A minibinder for a DUF2493 domain-containing protein from Anaerotignum

The binder covers a patch of this Anaerotignum protein where a helix ends in a pair of leucines, flanked by loops and the start of the chain.

Target sequence: MQGKICCFFGHRDAPDTLADDLYTAAEEMVLLEGVTTFLVGGHGNFDFLAAQTVRQLRRVYPHIRLVLVAAYASALRSPRVREGGFDEAFVPDTLAKVPFKAAIVCRNRWMVQQTDFVIAYVIRAEGGAYTAVEYARKKGKKVCLI

Starting binder: NFGIKLSDEDQRKVVRVYKAMVAAADRVSVEQLEEMVRESDLKPNGKRFLLEIIEEAKRRGLNTNEAIELIRQAINEYSIRKAEEAARQ

Structure prediction before any mutation:
Amino acid sequence: MQGKICCFFGHRDAPDTLADDLYTAAEEMVLLEGVTTFLVGGHGNFDFLAAQTVRQLRRVYPHIRLVLVAAYASALRSPRVREGGFDEAFVPDTLAKVPFKAAIVCRNRWMVQQTDFVIAYVIRAEGGAYTAVEYARKKGKKVCLI
Amino acid sequence: NFGIKLSDEDQRKVVRVYKAMVAAADRVSVEQLEEMVRESDLKPNGKRFLLEIIEEAKRRGLNTNEAIELIRQAINEYSIRKAEEAARQ
């Protein structure tokens, strides 16, 4: 049975106190929207909190997949990724010819293209998370702001 | 079971009732789960959705935690099938 996909975007300075809001939002994606796969990035505290949230969900919903989508191959070699309990971790093939400075933007757009839903922490109209959410809205993806 | 269609509002209420069951799991029997459903503000289809699962749990001799797990699985499967149905349209 194949479900929907959800990804996360948030400001790097996201506080640890978001953990409960992240869990509530992610669990609703599972129980109401039929999400079975979560995509996370590998940078900053928000991405760390998102990955931890999905690990907690897998304890209750063992079928949930946690996927790391990296912008750079070097991220895949880190102990955090190798030991992080990701069901998959990769750099999208479409990034192979992308300039180094554009890799994160292109990775975010790739994630949006794959996903049906976005859980986002965006409190400023600037930055990578804001830009990714605006792209998601333009592509008709459902955005849940926490 | 998936023979019962839920409105979006009913689906949300079913999830809310499920969360209340989880919170009370160590204090209630399977019969008390049934009572929680009957006393809820669920509409008839929402009540029927949960009561049919609880009746199945009783037929299997499941304890409270096992019954709640059966409910969780049914809610999750419903959401997945609803999402698949929407994608075909």

The binder's helix 1 lies against the target leucines, L31 and L32, while its helix 4 runs from target V60 and Y61, past the leucines, to Q2 and K4. All structures and outcomes here come from computational prediction, with no experiment behind them. Each variant alters the current lead, the best binder so far, and is compared with it.

The first variant combines E34A in helix 2 with A86E in helix 4. Neither original residue has a steady contact with the target. The pair seems to help predicted binding, and both changes carry forward. A34 stays out of the interface, while E86 forms a salt bridge with target K4. That charge pairing is a plausible reason, though the changes are not tested separately.

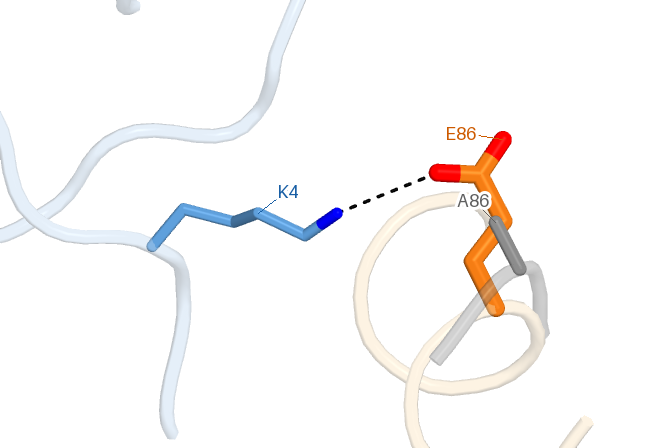
A86E is shown beside target K4, with the old side chain gray, the new one orange and the target residue blue. Only one of the repeated predictions is pictured each time, with dashes for its possible hydrogen bonds; the text goes by what most predictions agree on, which may be fewer bonds.

Next come R12S and S79V. Binder R12, in helix 1, rests on target L32. S79, in helix 4, touches both target leucines and hydrogen-bonds to the backbone of V30. Predicted affinity turns out far lower, and no reliable bound structure emerges. Valine cannot replace serine's side-chain hydrogen bond, and shortening R12 may uncover L32, so either could be responsible.

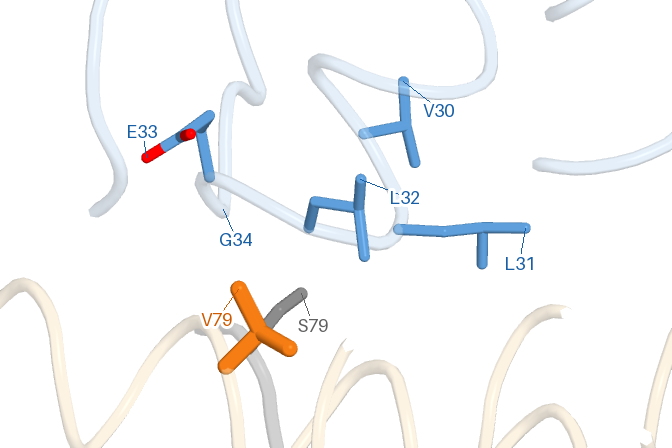
S79V is shown with target residues V30 through G34.

Q11D and I80H alter both contact helices. Binder Q11 touches target L32 and hydrogen-bonds to its backbone, while I80 lies against target M1, G34 and T36. Together they push predicted binding sharply downward, leaving the binder's placement uncertain. A charge beside a leucine and a polar ring in place of isoleucine could each be costly to bury.

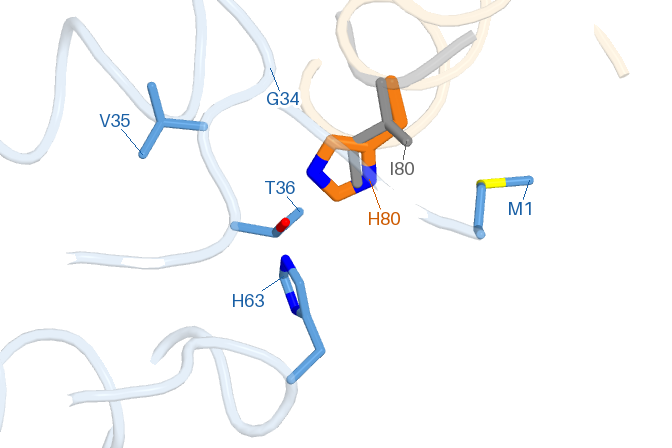
I80H is overlaid on the earlier pose, near target M1, G34, T36 and H63.

Q11L and R12I replace two neighbors in helix 1 that both touch target L32. Their computed effect on binding is strongly unfavorable. L11 now meets target L31 and I12 stays on L32, but the hydrogen bond from position 11 is gone, and binder S79 loses its hold on target V30, L31 and L32. The new side chains may seat helix 1 in a way that disturbs helix 4.

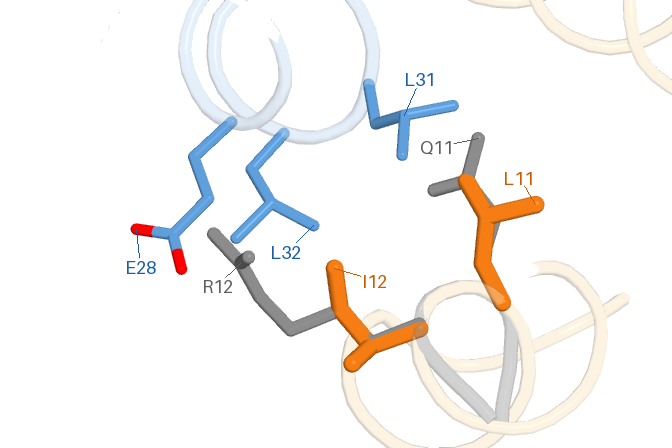
Q11L and R12I are shown with target E28, L31 and L32, with the old binder overlaid on the new pose.

I80W and A83S both fall in helix 4, where I80 touches target M1, G34 and T36, and A83 touches target K4. My read of the prediction is a large loss in affinity. With no dependable bound structure, the cause is a guess: tryptophan may be too bulky, or serine too polar for the hydrocarbon stem of K4.

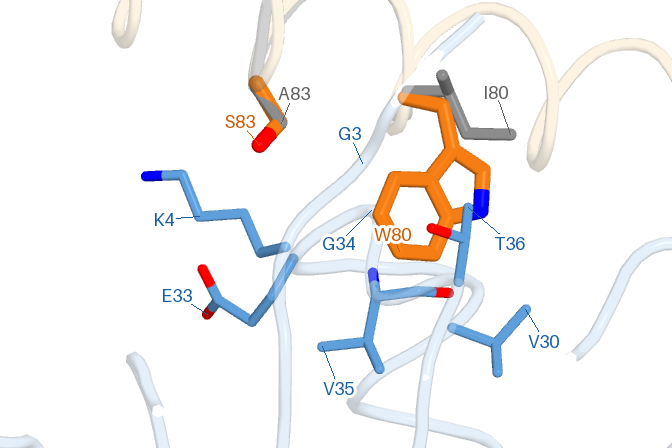
I80W and A83S are overlaid on the earlier pose, near target K4, G34 and T36.

Also in helix 4 are R72I and R81I. R72 lies on target V60 and Y61 and hydrogen-bonds to the V60 backbone, while R81 has no steady partner. This variant is predicted to bind less well than the current lead. I72 touches target Y61 and P62, and the binder shifts: its R12 and V15 leave target L32, its D8 arrives there, and its Q11 bonds to L31 instead. Losing the reach and hydrogen bond of R72 may unsettle the whole arrangement.

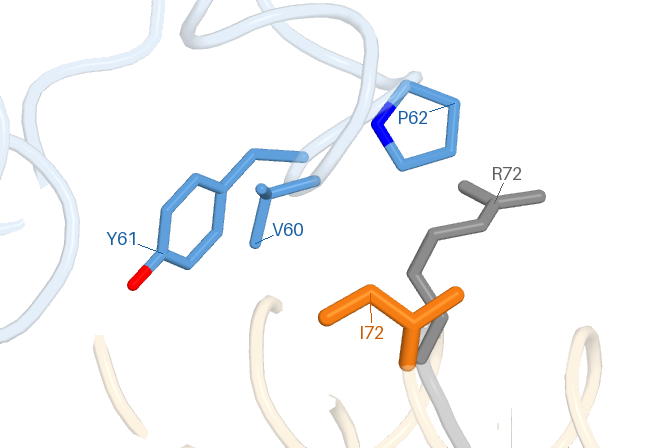
R72I is shown with target V60, Y61 and P62, with the old binder overlaid on the new pose.

R12F and S79L replace the arginine on target L32 and the serine bonded to target V30. They seem to hurt predicted binding badly, and the binder finds no convincing position. Hydrophobic side chains often suit leucine partners, but these may have the wrong size or shape for the space.

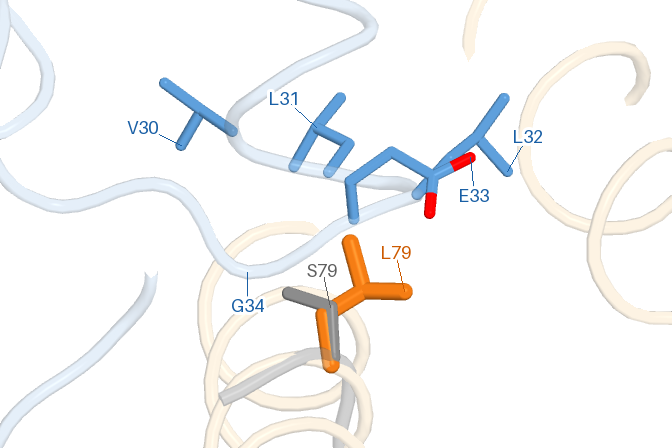
S79L is overlaid on the earlier pose, beside target V30 through G34.

V15R and E86Y change the helix 1 valine lying on target L31 and L32 and the glutamate paired with target K4. Modelled affinity comes out far lower, with no trustworthy structure to inspect. Arginine would put a long, charged side chain against the leucines, and tyrosine cannot keep the salt bridge, so both may contribute.

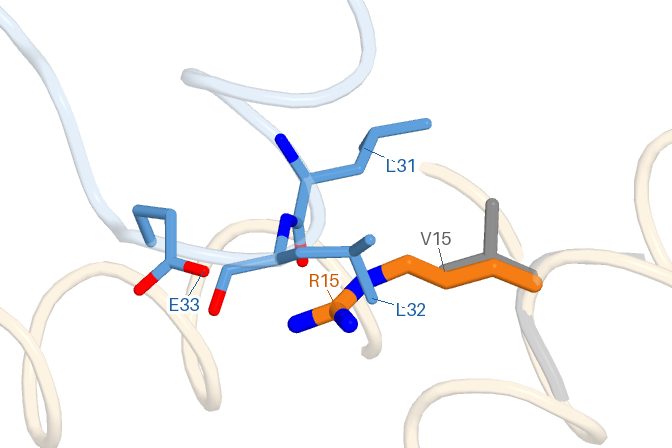
V15R is overlaid on the earlier pose, beside target L31, L32 and E33.

S79I alone replaces the serine that touches the target leucines and bonds to the V30 backbone. It drives predicted binding steeply down, and the complex is poorly defined. This one change is enough, which also casts suspicion on the earlier S79V and S79L. The end of the target helix probably favors a small hydrogen-bond donor.

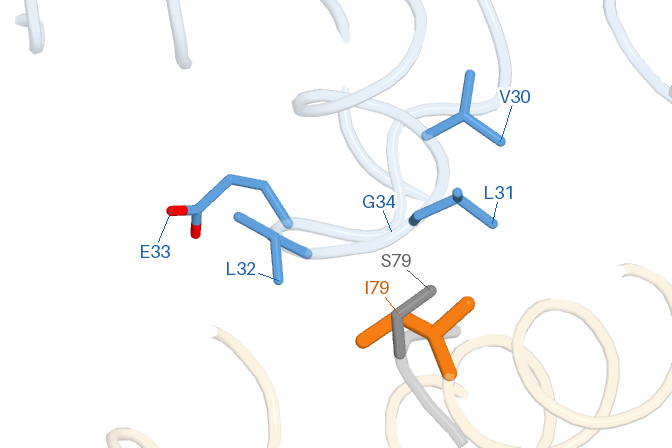
S79I is shown with target V30 through G34.

Q11L now appears with E69A. Binder Q11 touches target L32 and bonds to its backbone, while E69, in helix 4, has no steady contact. The predicted effect on binding is favorable, and both changes join the current lead. L11 rests on L32, A69 makes no steady contact, and binder S79 moves its hydrogen bond from target V30 to the L31 backbone, giving up its packing on the leucines. Leucine against leucine is a reasonable explanation, though E69A may contribute. The contrast with the earlier Q11L variant suggests that R12I was the problem there.

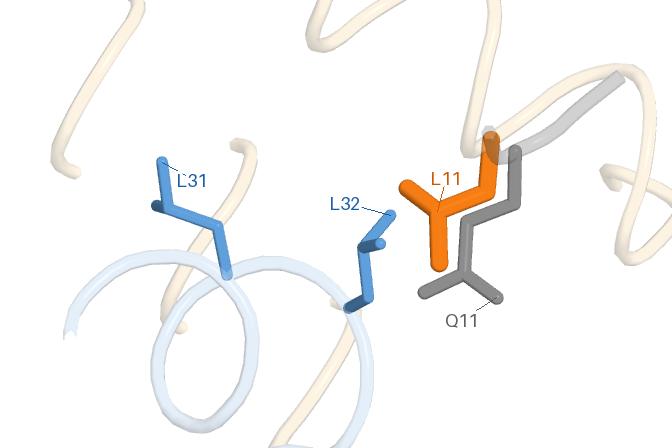
Q11L is shown with target L31 and L32.

R12V and A83L change the binder's contacts with target L32 and K4, respectively. I read this prediction as a large drop in affinity. V12 only grazes L32, while L83 touches target K4 and G34. Binder Y18 and K19 gain contacts with target E27 and E28, but helix 4 loses its hydrogen bonds to target V30 and Q2 and its contact with T36. The larger L83 may lever that helix away, and valine may be too short at position 12.

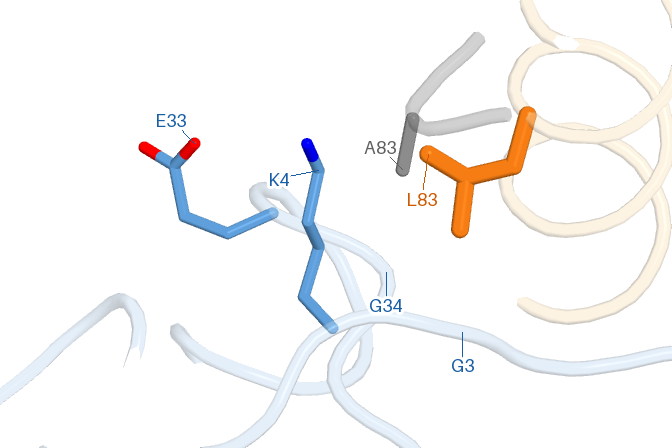
A83L is shown with target G3, K4, E33 and G34.

N76V replaces a helix 4 asparagine that touches target Y61 and hydrogen-bonds to H63 and the V30 backbone. The variant is predicted to be a better binder than the current lead and takes its place. V76 sits against the rings of target Y61 and H63. Nonpolar packing here apparently outweighs the lost hydrogen bonds, perhaps because asparagine must shed water to make them.

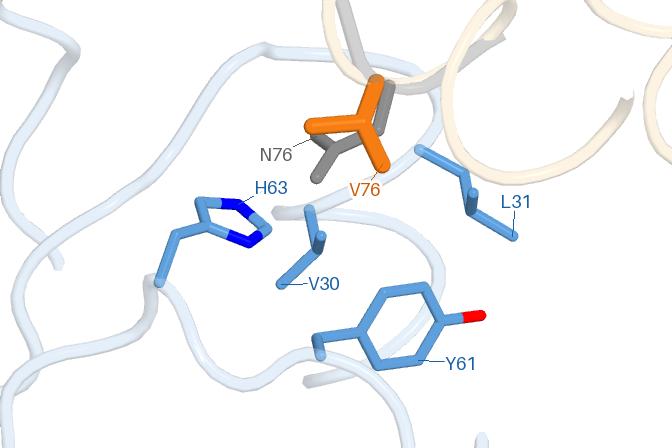
N76V is shown with target V30, L31, Y61 and H63.

Y18S and I80Q alter the helix 1 tyrosine on target L31 and the isoleucine now on target M1 and T36. The changes seem to hurt computed binding greatly. S18 has no lasting contact, Q80 keeps only T36, and binder R81 loses a contact it has with target M1 in the current lead. Reduced hydrophobic cover on both helices is the likely cause.

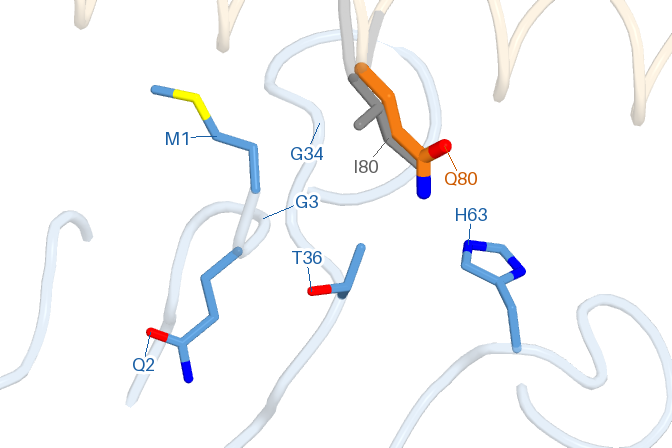
I80Q is shown with target residues including M1, G34 and T36.

V15L adds one carbon to the side chain lying on target L31 and L32. Expected affinity turns out lower. L15 still touches both leucines, but binder K19 switches its salt bridge from target E28 to E27, binder R12 takes up E28, and binder R81 leaves target M1. The extra bulk probably nudges a snug fit out of place.

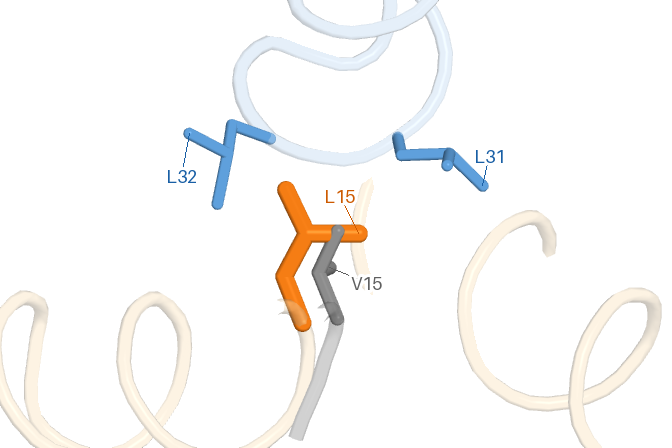
V15L is shown with target L31 and L32.

E84F replaces a glutamate near the end of helix 4 that hydrogen-bonds to the backbone of target Q2. Basically, predicted binding goes nowhere, and the current lead stays. F84 only brushes Q2, and binder R81 loses target M1, which suggests that these edge contacts contribute little.

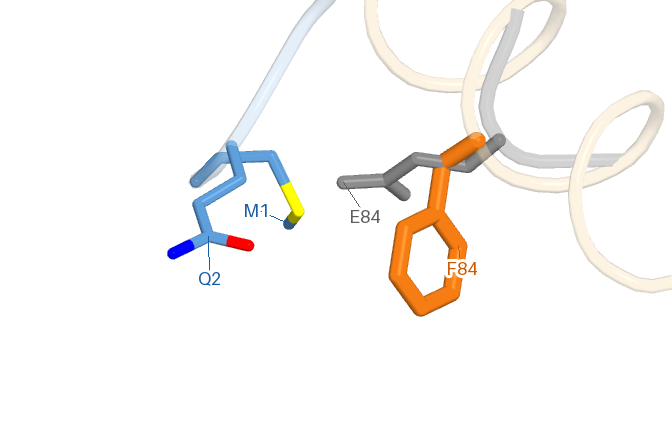
E84F is shown with target M1 and Q2.

E84K reverses the charge of that same partner of target Q2. Its computed effect on binding is about neutral, and it is not kept. K84 makes only glancing contact with target M1 and Q2, and binder R81 again leaves M1. The position appears tolerant of quite different side chains.

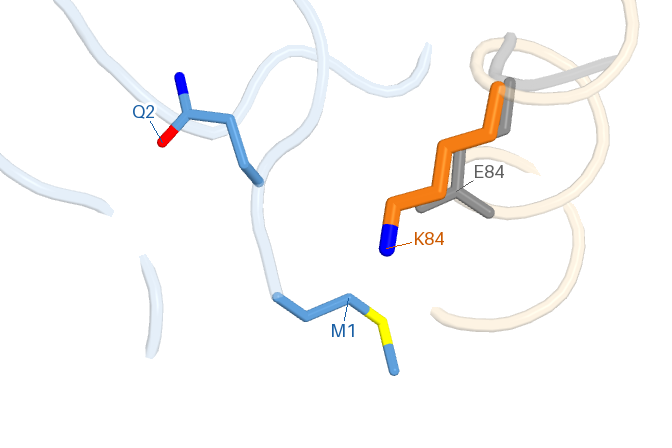
E84K is shown with target M1 and Q2.

Y18F and S79W change two partners of target L31: Y18 rests against it, and S79 bonds to its backbone. The variant is predicted to bind far more weakly than the current lead. F18 keeps its contact, and W79 keeps the hydrogen bond while spreading over target L32, E33 and G34. However, binder L11, I80 and R81 lose target L32, T36 and M1, respectively. The large ring probably props the surfaces apart, although Y18F is not tested alone.

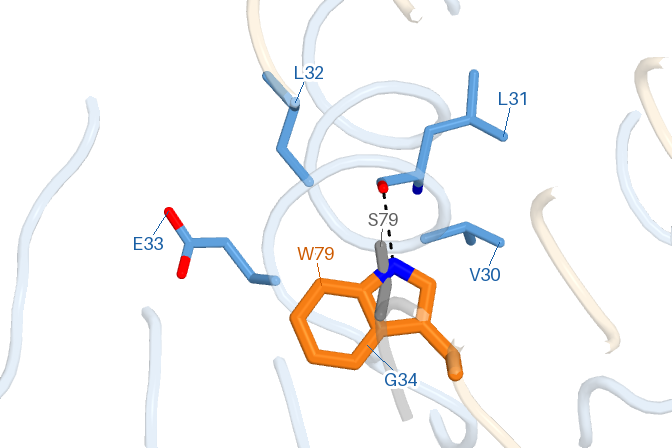
S79W is shown with target V30 through G34.

The best design of the series carries Q11L, E34A, E69A, N76V and A86E. Its modelled interface is confident, and its predicted binding is far better than that of the start.

Final binder: NFGIKLSDEDLRKVVRVYKAMVAAADRVSVEQLAEMVRESDLKPNGKRFLLEIIEEAKRRGLNTNEAIALIRQAIVEYSIRKAEEEARQ

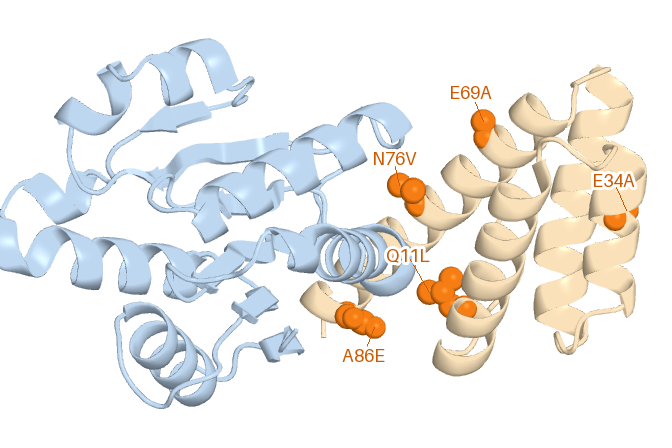
The final complex shows the target in pale blue and the binder in pale orange, with side chains that differ from the start as orange spheres.

The predictions favor a binder that covers target L31 and L32 closely, using L11, R12, V15 and Y18 from helix 1 and I75 from helix 4, with binder K19 pairing with target E28 alongside. Valine suits position 15 better than leucine. Arginine is the safest choice at 12, since every replacement fares badly, though always in company with another change.

Along helix 4, they favor R72 on target V60 and Y61, a compact hydrophobic residue at 76 against target Y61 and H63, and a small serine at 79 bonding to the target backbone. Paired changes also argue for keeping I80 on target M1 and T36 and a small A83 beside target K4. Position 84 is permissive, and the salt bridge from binder E86 is not among the final contacts, so it may be dispensable. The main things to avoid are added bulk at 15, 79 and probably 83 and, more tentatively, polar or oversized replacements for I80 and loss of the ring at 18.